The target is a DUF3168 domain-containing protein from Methylovulum.

Target sequence: MAPDLMLETVAWSFKEPLPDSPAALIDAISVYYAEINAPEPFDKALLASTSPFKHLAVRYKCWLPQTNEQNQVLEWGMVEMTASIDGDGKWLTYADILWQLHKAVYPYLKNTDHHYFEGLELTGESPEGATEYTVWLGS

Starting nanobody, numbered sequentially and not by an antibody scheme: QVQLQESGGGLVQAGGSLRLSCAASGSIDSNFLLGWYRQAPGKQRELVAVILNNNIAYADSVKGRFTISRDNAKNTVYLQMDSLRPEDTAVYYCNALNLENLDRNYWGQGTQVTVSS

Folding the sequences together gives this model.
Amino acid sequence: MAPDLMLETVAWSFKEPLPDSPAALIDAISVYYAEINAPEPFDKALLASTSPFKHLAVRYKCWLPQTNEQNQVLEWGMVEMTASIDGDGKWLTYADILWQLHKAVYPYLKNTDHHYFEGLELTGESPEGATEYTVWLGS
Amino acid sequence: QVQLQESGGGLVQAGGSLRLSCAASGSIDSNFLLGWYRQAPGKQRELVAVILNNNIAYADSVKGRFTISRDNAKNTVYLQMDSLRPEDTAVYYCNALNLENLDRNYWGQGTQVTVSS
Repeated sequence: MAPDLMLETVAWSFKEPLPDSPAALIDAISVYYAEINAPEPFDKALLASTSPFKHLAVRYKCWLPQTNEQNQVLEWGMVEMTASIDGDGKWLTYADILWQLHKAVYPYLKNTDHHYFEGLELTGESPEGATEYTVWLGS
Repeated sequence: QVQLQESGGGLVQAGGSLRLSCAASGSIDSNFLLGWYRQAPGKQRELVAVILNNNIAYADSVKGRFTISRDNAKNTVYLQMDSLRPEDTAVYYCNALNLENLDRNYWGQGTQVTVSS
């Protein structure tokens, strides 16, 4: 059964450099907790544990420039992107999920004020039938 | 410099399918958001679909009917258009936008898609 919330207790920032692997992400979060003087530790064992998913979709919002034929930016438009997270036939760990999510959103969010990861909320099913979560982002 | 060449447009009856291709020449790296926009007469150019790595967005009007994909080996992006409707009639433009440098924003010349009722 898909949980209503995932990883909501893990503090992280998508502005941080993308770690080299899911295992490296766990180490990077440990360093991040020290840097922000977090009052409570994060659950390393949870991140290393197996999730109930072999694949899922994550929806997030980003801003894209809307240009005219002369490449003049008319405005910035909000677009809902969907990232596909895939275990290549294997069950994803929670670290796999967060790492692949970071990799997907990094081009759009690394330089924005809404880049703090605050969890994943179950919001439905993609048109292709994948379980779909929406990411909560803070500033 | 990047040059984009669309192909695959044409005339099709409603309910039919077309597949658009956009071949990119020049330096395209992993920071380029690739996609398709369309412009009907008297309207502004609008987003149809965009792709960057494993991230995809579609306009609401085409979700479930159109599919964007990319062949990195051929440096080509595709738009599979199914269940076509007369309101899909437009000139379709391929676009490549570098998210790290917005001045690197390239457009193809466009390909006409006409859907008859």

Every structure here is predicted, and every effect comes from comparing modelled interfaces, so nothing has been measured.

The first step makes R104E in CDR3 of the starting nanobody, our initial template, where Arg104 has no steady contact with the target. The predicted interaction suffers badly. The variant cannot be placed on the target with any confidence, and the contacts offer no explanation. Arg104 stays.

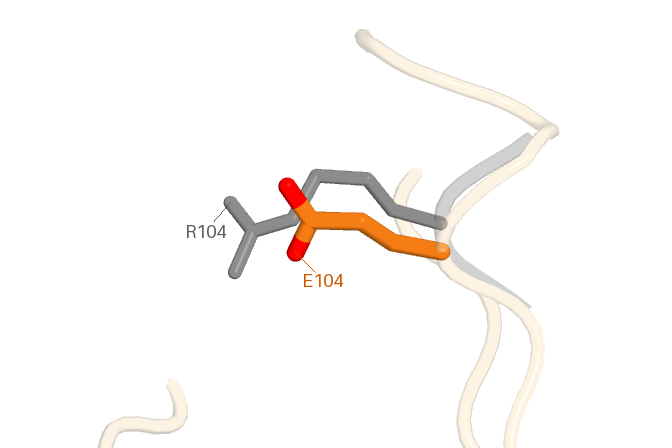
R104E, with no target residue near enough to draw; close-ups show the old side chain in gray, the new one in orange and any target residues in blue. The close-ups each come from a single predicted structure, whose polar contacts are dashed; the description keeps to bonds found in a majority of the models.

Next is L97F, in CDR3, where Leu97 rests against the target's Pro65. With this edit, predicted affinity drops sharply. Phe97 still meets Pro65, but the binder's Asn105 loses a hydrogen bond to the target's Asn71. The bulkier ring may nudge the neighbouring polar contacts out of alignment, and the template keeps leucine.

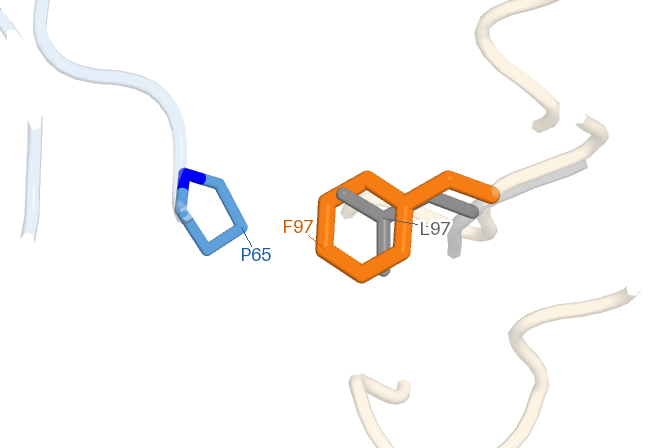
L97F beside the target's Pro65.

N105R changes that CDR3 asparagine, which hydrogen-bonds to the target's Thr67 and Asn71, lies against Asn71 and also holds it through a backbone bond. Introduced into the binder, the edit compromises the computed affinity. Arg105 keeps the bond to Thr67 and the backbone bond, and reaches the backbone of the target's Pro65, but gives up the side-chain contacts with Asn71. A long side chain probably fits this polar spot less well, and it is not kept.

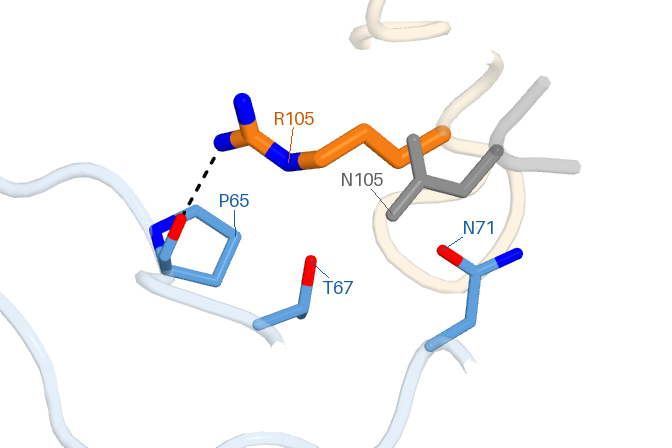
N105R with the target's Pro65, Thr67 and Asn71.

The following step combines N55L, E100W and L102W. In CDR2, Asn55 sits against the target's Tyr60, Ala83 and Ala104, hydrogen-bonding to Tyr60 and the Ala104 backbone. In CDR3, Glu100 forms a salt bridge with the target's Lys110, and Leu102 leans on its Trp76. The modelling suggests that the trio greatly loosens binding relative to the template. No reliable pose emerges, so all three are dropped, and this step alone cannot divide the blame.

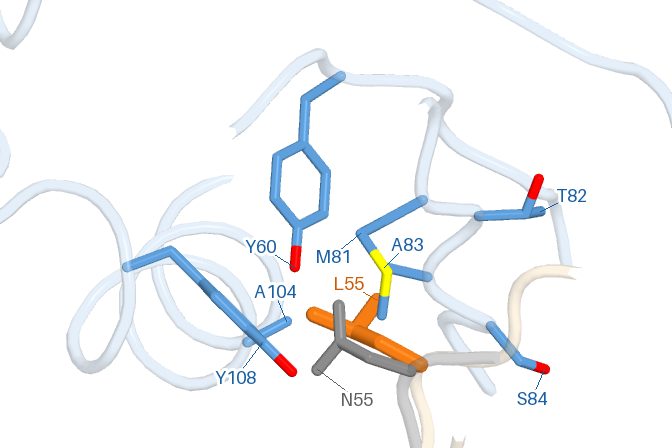
N55L, laid onto the template's pose, among target residues including Tyr60, Ala83 and Ala104.

N55Y alone puts an aromatic ring in place of the amide that links the target's Tyr60 and Ala104. The modelled interaction suffers severely, with no dependable arrangement of the two chains. Tyrosine has a hydroxyl, but presumably carries it too far out to reproduce asparagine's hydrogen bonds.

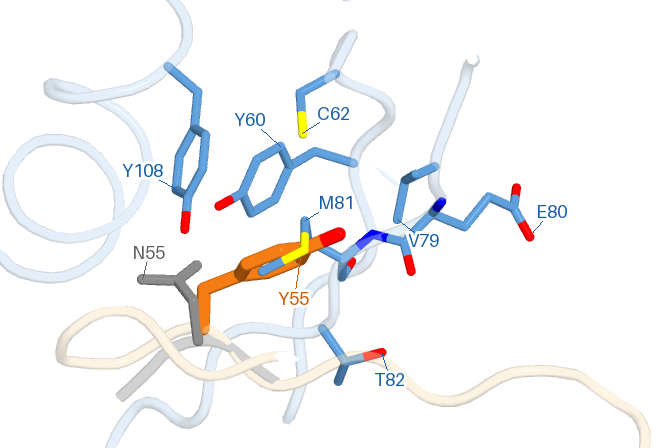
N55Y with nearby target residues, including Tyr60, Met81 and Tyr108.

N55L now comes by itself, replacing the same partner of Tyr60 and Ala104 with a nonpolar side chain of similar size. Predicted affinity falls steeply, and again the binder finds no convincing position. This edit is therefore damaging even without the two tryptophans, which suggests that the site needs asparagine's polar groups as well as its shape.

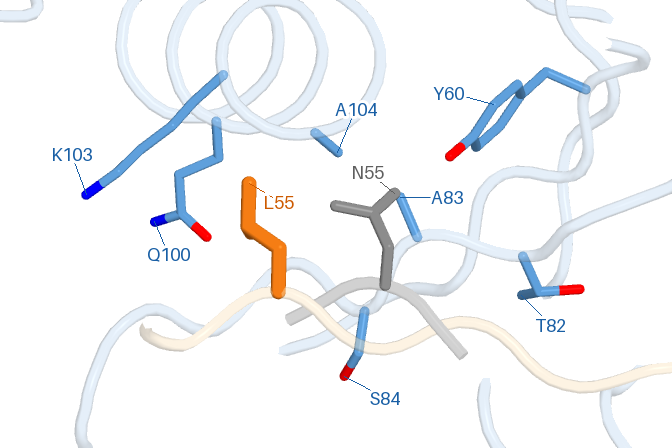
N55L near target residues including Tyr60, Ala83 and Ala104.

Still on the starting template, the next step brings A57G, D103T and N105S together. Ala57 in CDR2 touches the target's Met81, Asp103 in CDR3 has no steady partner, and Asn105 bonds to the target's Thr67 and Asn71. Together the edits give an improved predicted affinity, and this variant becomes the template.

Gly57 only grazes the target's Glu80 and Met81, Thr103 settles against its Val73, and Ser105 retains the Thr67 bond and the backbone bond to Asn71. Elsewhere, the binder's Leu33, Val50 and Leu99 gain contacts with the target's Tyr108, Leu64 and Pro107, respectively, while Glu100 loses its salt bridge and the binder's Trp107 its bond to Asn71. Smaller side chains may let the hydrophobic surfaces sit closer, but no single edit can take the credit.

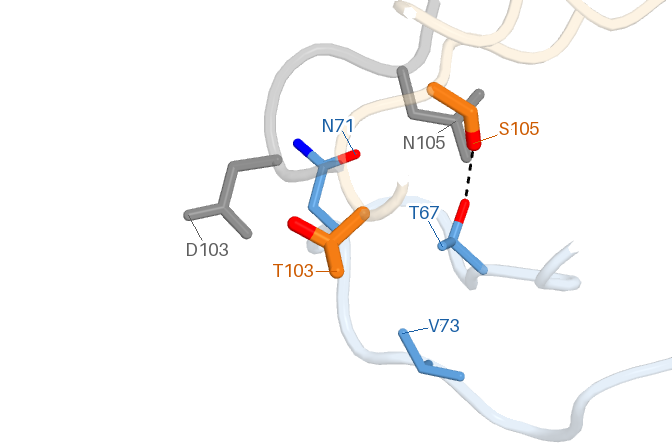
N105S and D103T with the target's Thr67, Asn71 and Val73.

On this template, N55R replaces an asparagine that still bonds to the target's Tyr60 and nestles against it, Ala83 and Ala104. The modelling points to much looser binding and yields no trustworthy complex. A long, charged side chain is probably hard to accommodate among these largely nonpolar neighbours.

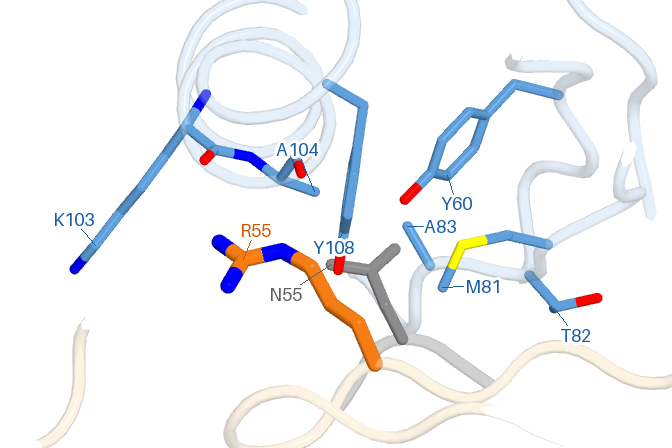
N55R among target residues including Tyr60, Met81 and Ala104.

N54L, G57N and E100Y then arrive together. Asn54 in CDR2 lies against the target's Ser84 and bonds to its backbone through both side chain and main chain. Gly57 just brushes the target's Glu80 and Met81, and Glu100 hardly reaches its Lys110. The predicted interaction suffers heavily. With no credible pose to inspect, the cause cannot be assigned, and none of the three is kept.

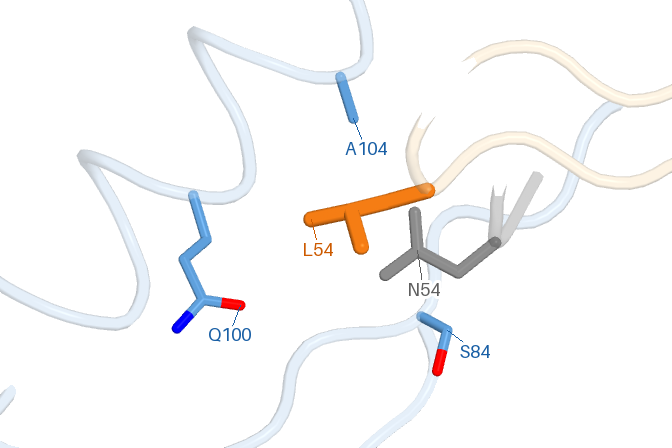
N54L with the target's Ser84, Gln100 and Ala104.

N54Q keeps the amide that contacts the target's Ser84 but moves it one carbon farther out. Here the computed affinity is roughly preserved. Gln54 holds the main-chain bond to Ser84 and loses the side-chain contacts, so the backbone pairing seems sufficient in this template. With no clear gain, Asn54 stays.

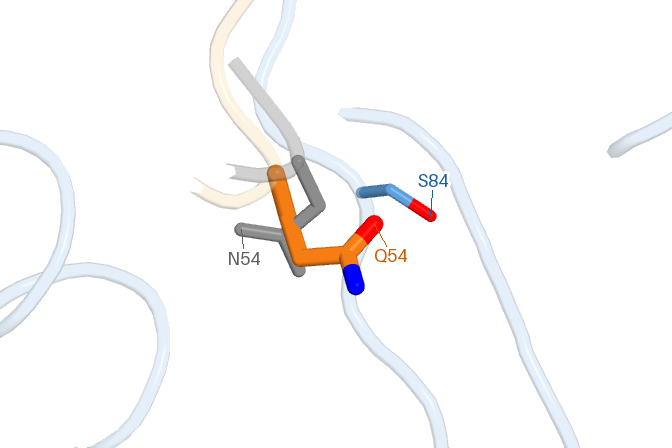
N54Q beside the target's Ser84.

S105H returns to the CDR3 position that bonds to the target's Thr67 and, through the backbone, Asn71. Introduced into the template, it compromises the expected affinity. His105 keeps the backbone bond and adds one to the backbone of the target's Pro65, but merely presses against Thr67, and the binder's Thr103 leaves Val73. As with arginine, reaching Pro65 does not appear to repay the extra bulk.

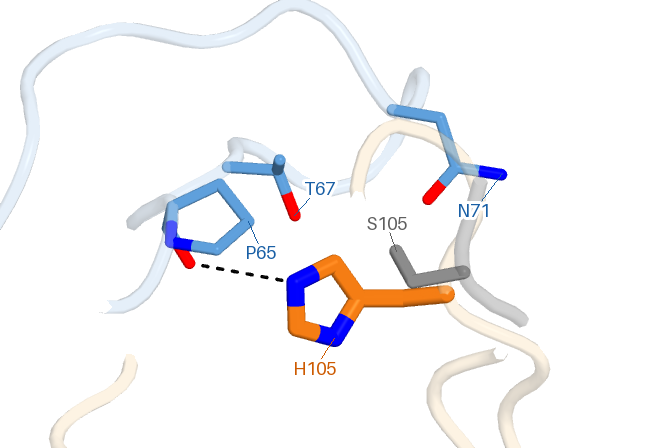
S105H with the target's Pro65, Thr67 and Asn71.

With N55F, a nonpolar ring replaces the asparagine that bonds to the target's Tyr60 and touches Ala83 and Ala104. The modelled complex suggests far weaker binding than the template's. Yet Phe55 packs widely, against the target's Val58, Tyr60, Met81, Thr82, Ala83, Leu101, Ala104 and Val105. What disappears is the Tyr60 hydrogen bond, along with the binder's Asn54 backbone pairing with Ser84, its Lys63 salt bridge to Glu80 and its Leu33 contact with Tyr108. Burying the ring probably levers CDR2 out of place, and new polar contacts elsewhere do not compensate.

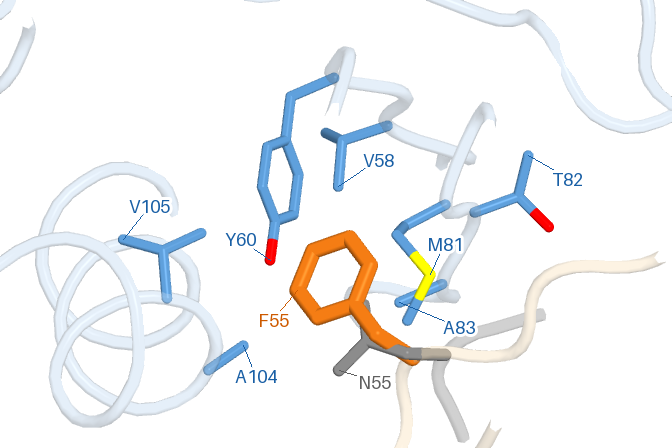
N55F among target residues including Val58, Tyr60, Met81 and Val105.

Next door in CDR2, I56F changes a residue whose contact is a main-chain hydrogen bond with the target's Thr82. The predicted interaction is essentially unaffected. Phe56 keeps that bond and lays its ring on Thr82, while the binder's Val50 loses touch with Leu64. This position seems to work mainly through its backbone, and the template retains isoleucine.

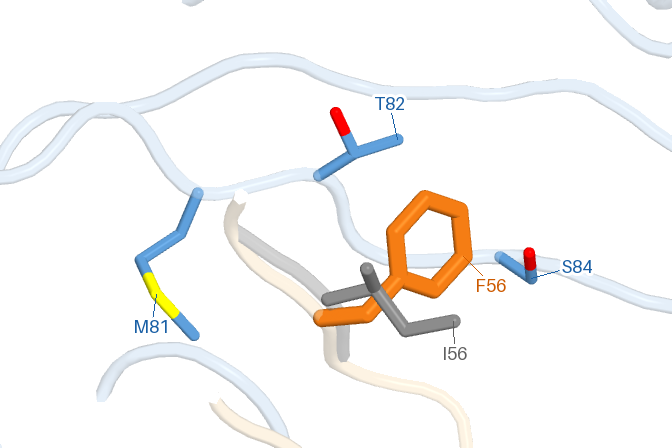
I56F with the target's Met81, Thr82 and Ser84.

R104D reverses the charge of Arg104, which in the current template rests on the target's Asn71. Modelled affinity holds about level. Asp104 has no steady partner. The binder's Glu100 regains its salt bridge to Lys110 and Thr103 gains a backbone bond to Asn71, but packing against the target's Leu64 and Val73 is lost. These changes may simply cancel, and the edit is not carried forward.

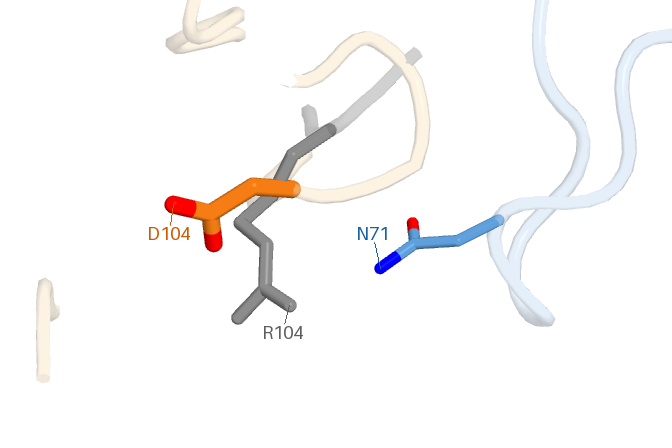
R104D beside the target's Asn71.

L102E puts a charge on the CDR3 residue that lies against the target's Pro65 and Trp76. The edit leaves the predicted affinity largely conserved. Glu102 no longer packs against Pro65 but still meets Trp76, perhaps using its methylene groups as a partial substitute for leucine. Leu102 remains in the template.

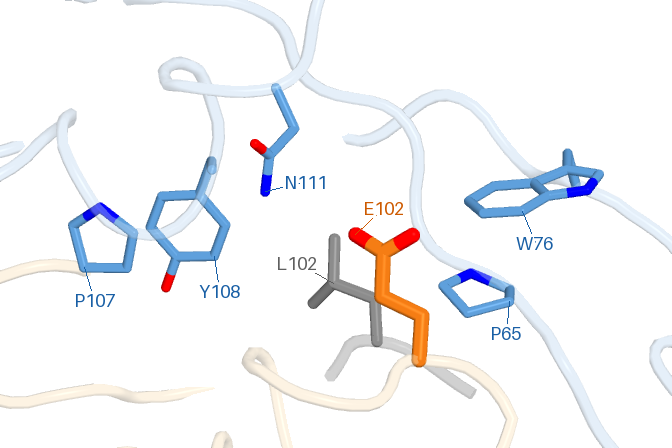
L102E with target residues including Pro65, Trp76 and Tyr108.

R104E is now made in the template carrying Gly57, Thr103 and Ser105, removing the arginine that touches the target's Asn71. The modelled complex suggests tighter binding, and the variant becomes the template. Glu104 itself has no lasting contact. The binder's Arg45 and Glu100 form salt bridges with the target's Glu69 and Lys110, while the Leu64 and Val73 contacts lapse.

The benefit looks indirect, and the Arg45 bridge, which aspartate does not bring, may contribute. The same edit is very damaging in the first step, so its effect depends on the three edits adopted since. One possibility is that an acid here is tolerated only once the neighbouring Asp103 is gone.

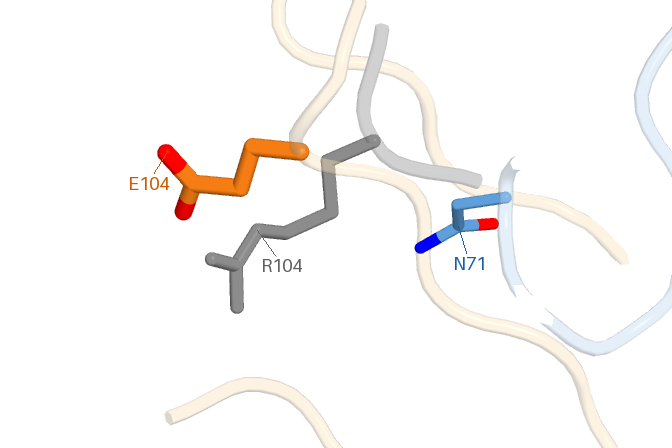
R104E beside the target's Asn71.

N54Q is then made in the new template, where the Asn54 side chain bonds to the backbone of the target's Ser84. The computed interaction suffers greatly. Gln54 shows only a main-chain bond to Ser84, just as it does when the edit is neutral. This template may depend more on the shorter amide, though the contacts do not explain so large a drop. Asn54 stays.

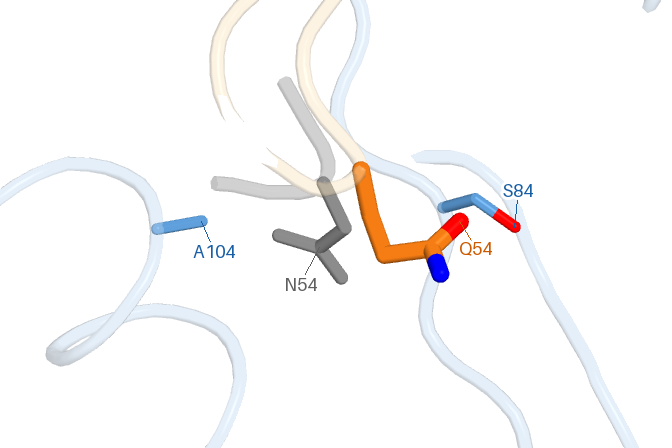
N54Q with the target's Ser84 and Ala104.

L52Q places an amide in CDR2, where Leu52 sits against the target's Pro107. With this edit, predicted affinity climbs, and it is kept. Gln52 hydrogen-bonds to the target's Tyr108, and the binder's Asn55 shifts its packing from Ala83 to Met81. The Arg45 salt bridge and the contact of Leu102 with Pro65 are lost. A polar partner for the tyrosine on this target helix plausibly outweighs those losses.

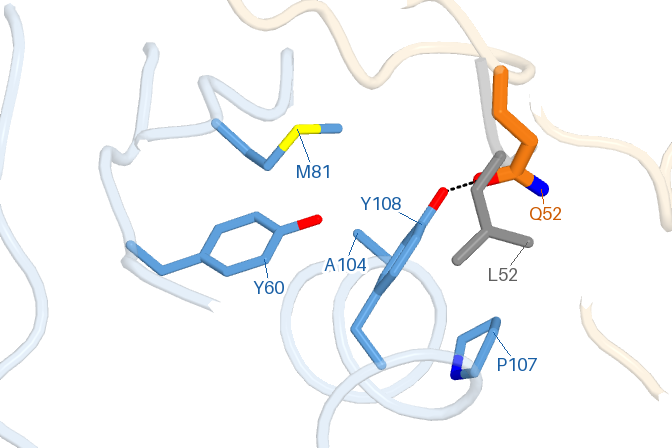
L52Q with target residues including Met81, Pro107 and Tyr108.

That variant is the best design of the run. It carries L52Q, A57G, D103T, R104E and N105S, has a confidently modelled interface, and is predicted to bind far better than the starting nanobody.

Its sequence: QVQLQESGGGLVQAGGSLRLSCAASGSIDSNFLLGWYRQAPGKQRELVAVIQNNNIGYADSVKGRFTISRDNAKNTVYLQMDSLRPEDTAVYYCNALNLENLTESYWGQGTQVTVSS

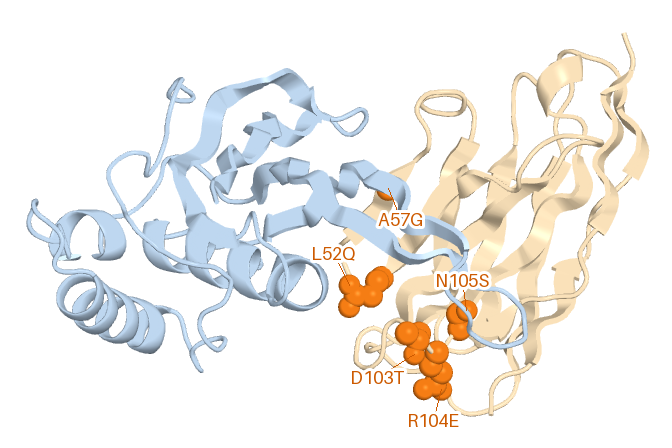
The whole final complex, with the target in pale blue, the binder in pale orange and the side chains that differ from the start as orange spheres.

The predictions favor, above all, a binder whose CDR2 pairs with a target strand, through the backbones of positions 54 and 56 against Ser84 and Thr82. Position 55 wants asparagine, bonding to the target's Tyr60 and the Ala104 backbone, since leucine, tyrosine, phenylalanine and arginine all fare far worse. Asparagine is also the safer choice at 54, position 56 accepts isoleucine or phenylalanine, and glutamine at 52 offers a hydrogen bond to the target's Tyr108.

In CDR3, the models prefer a small polar residue at 105, facing the target's Thr67 and Asn71, and leucine at 97 against Pro65. Arginine or histidine at 105 and phenylalanine at 97 are best avoided. Position 102 can meet the target's Trp76 with leucine or glutamate, while glutamate at 104 is favored only in the design that already has Gly57, Thr103 and Ser105. Around these, the binder's Leu33, Leu47, Val50 and Leu99 cover the target's Leu64, Val79, Met81, Pro107 and Tyr108, and its Lys63 pairs with Glu80, though no edit tests those positions. Overall, the predictions reward compact, well-placed hydrogen-bonding groups beside that hydrophobic packing, and penalize added bulk that disturbs them.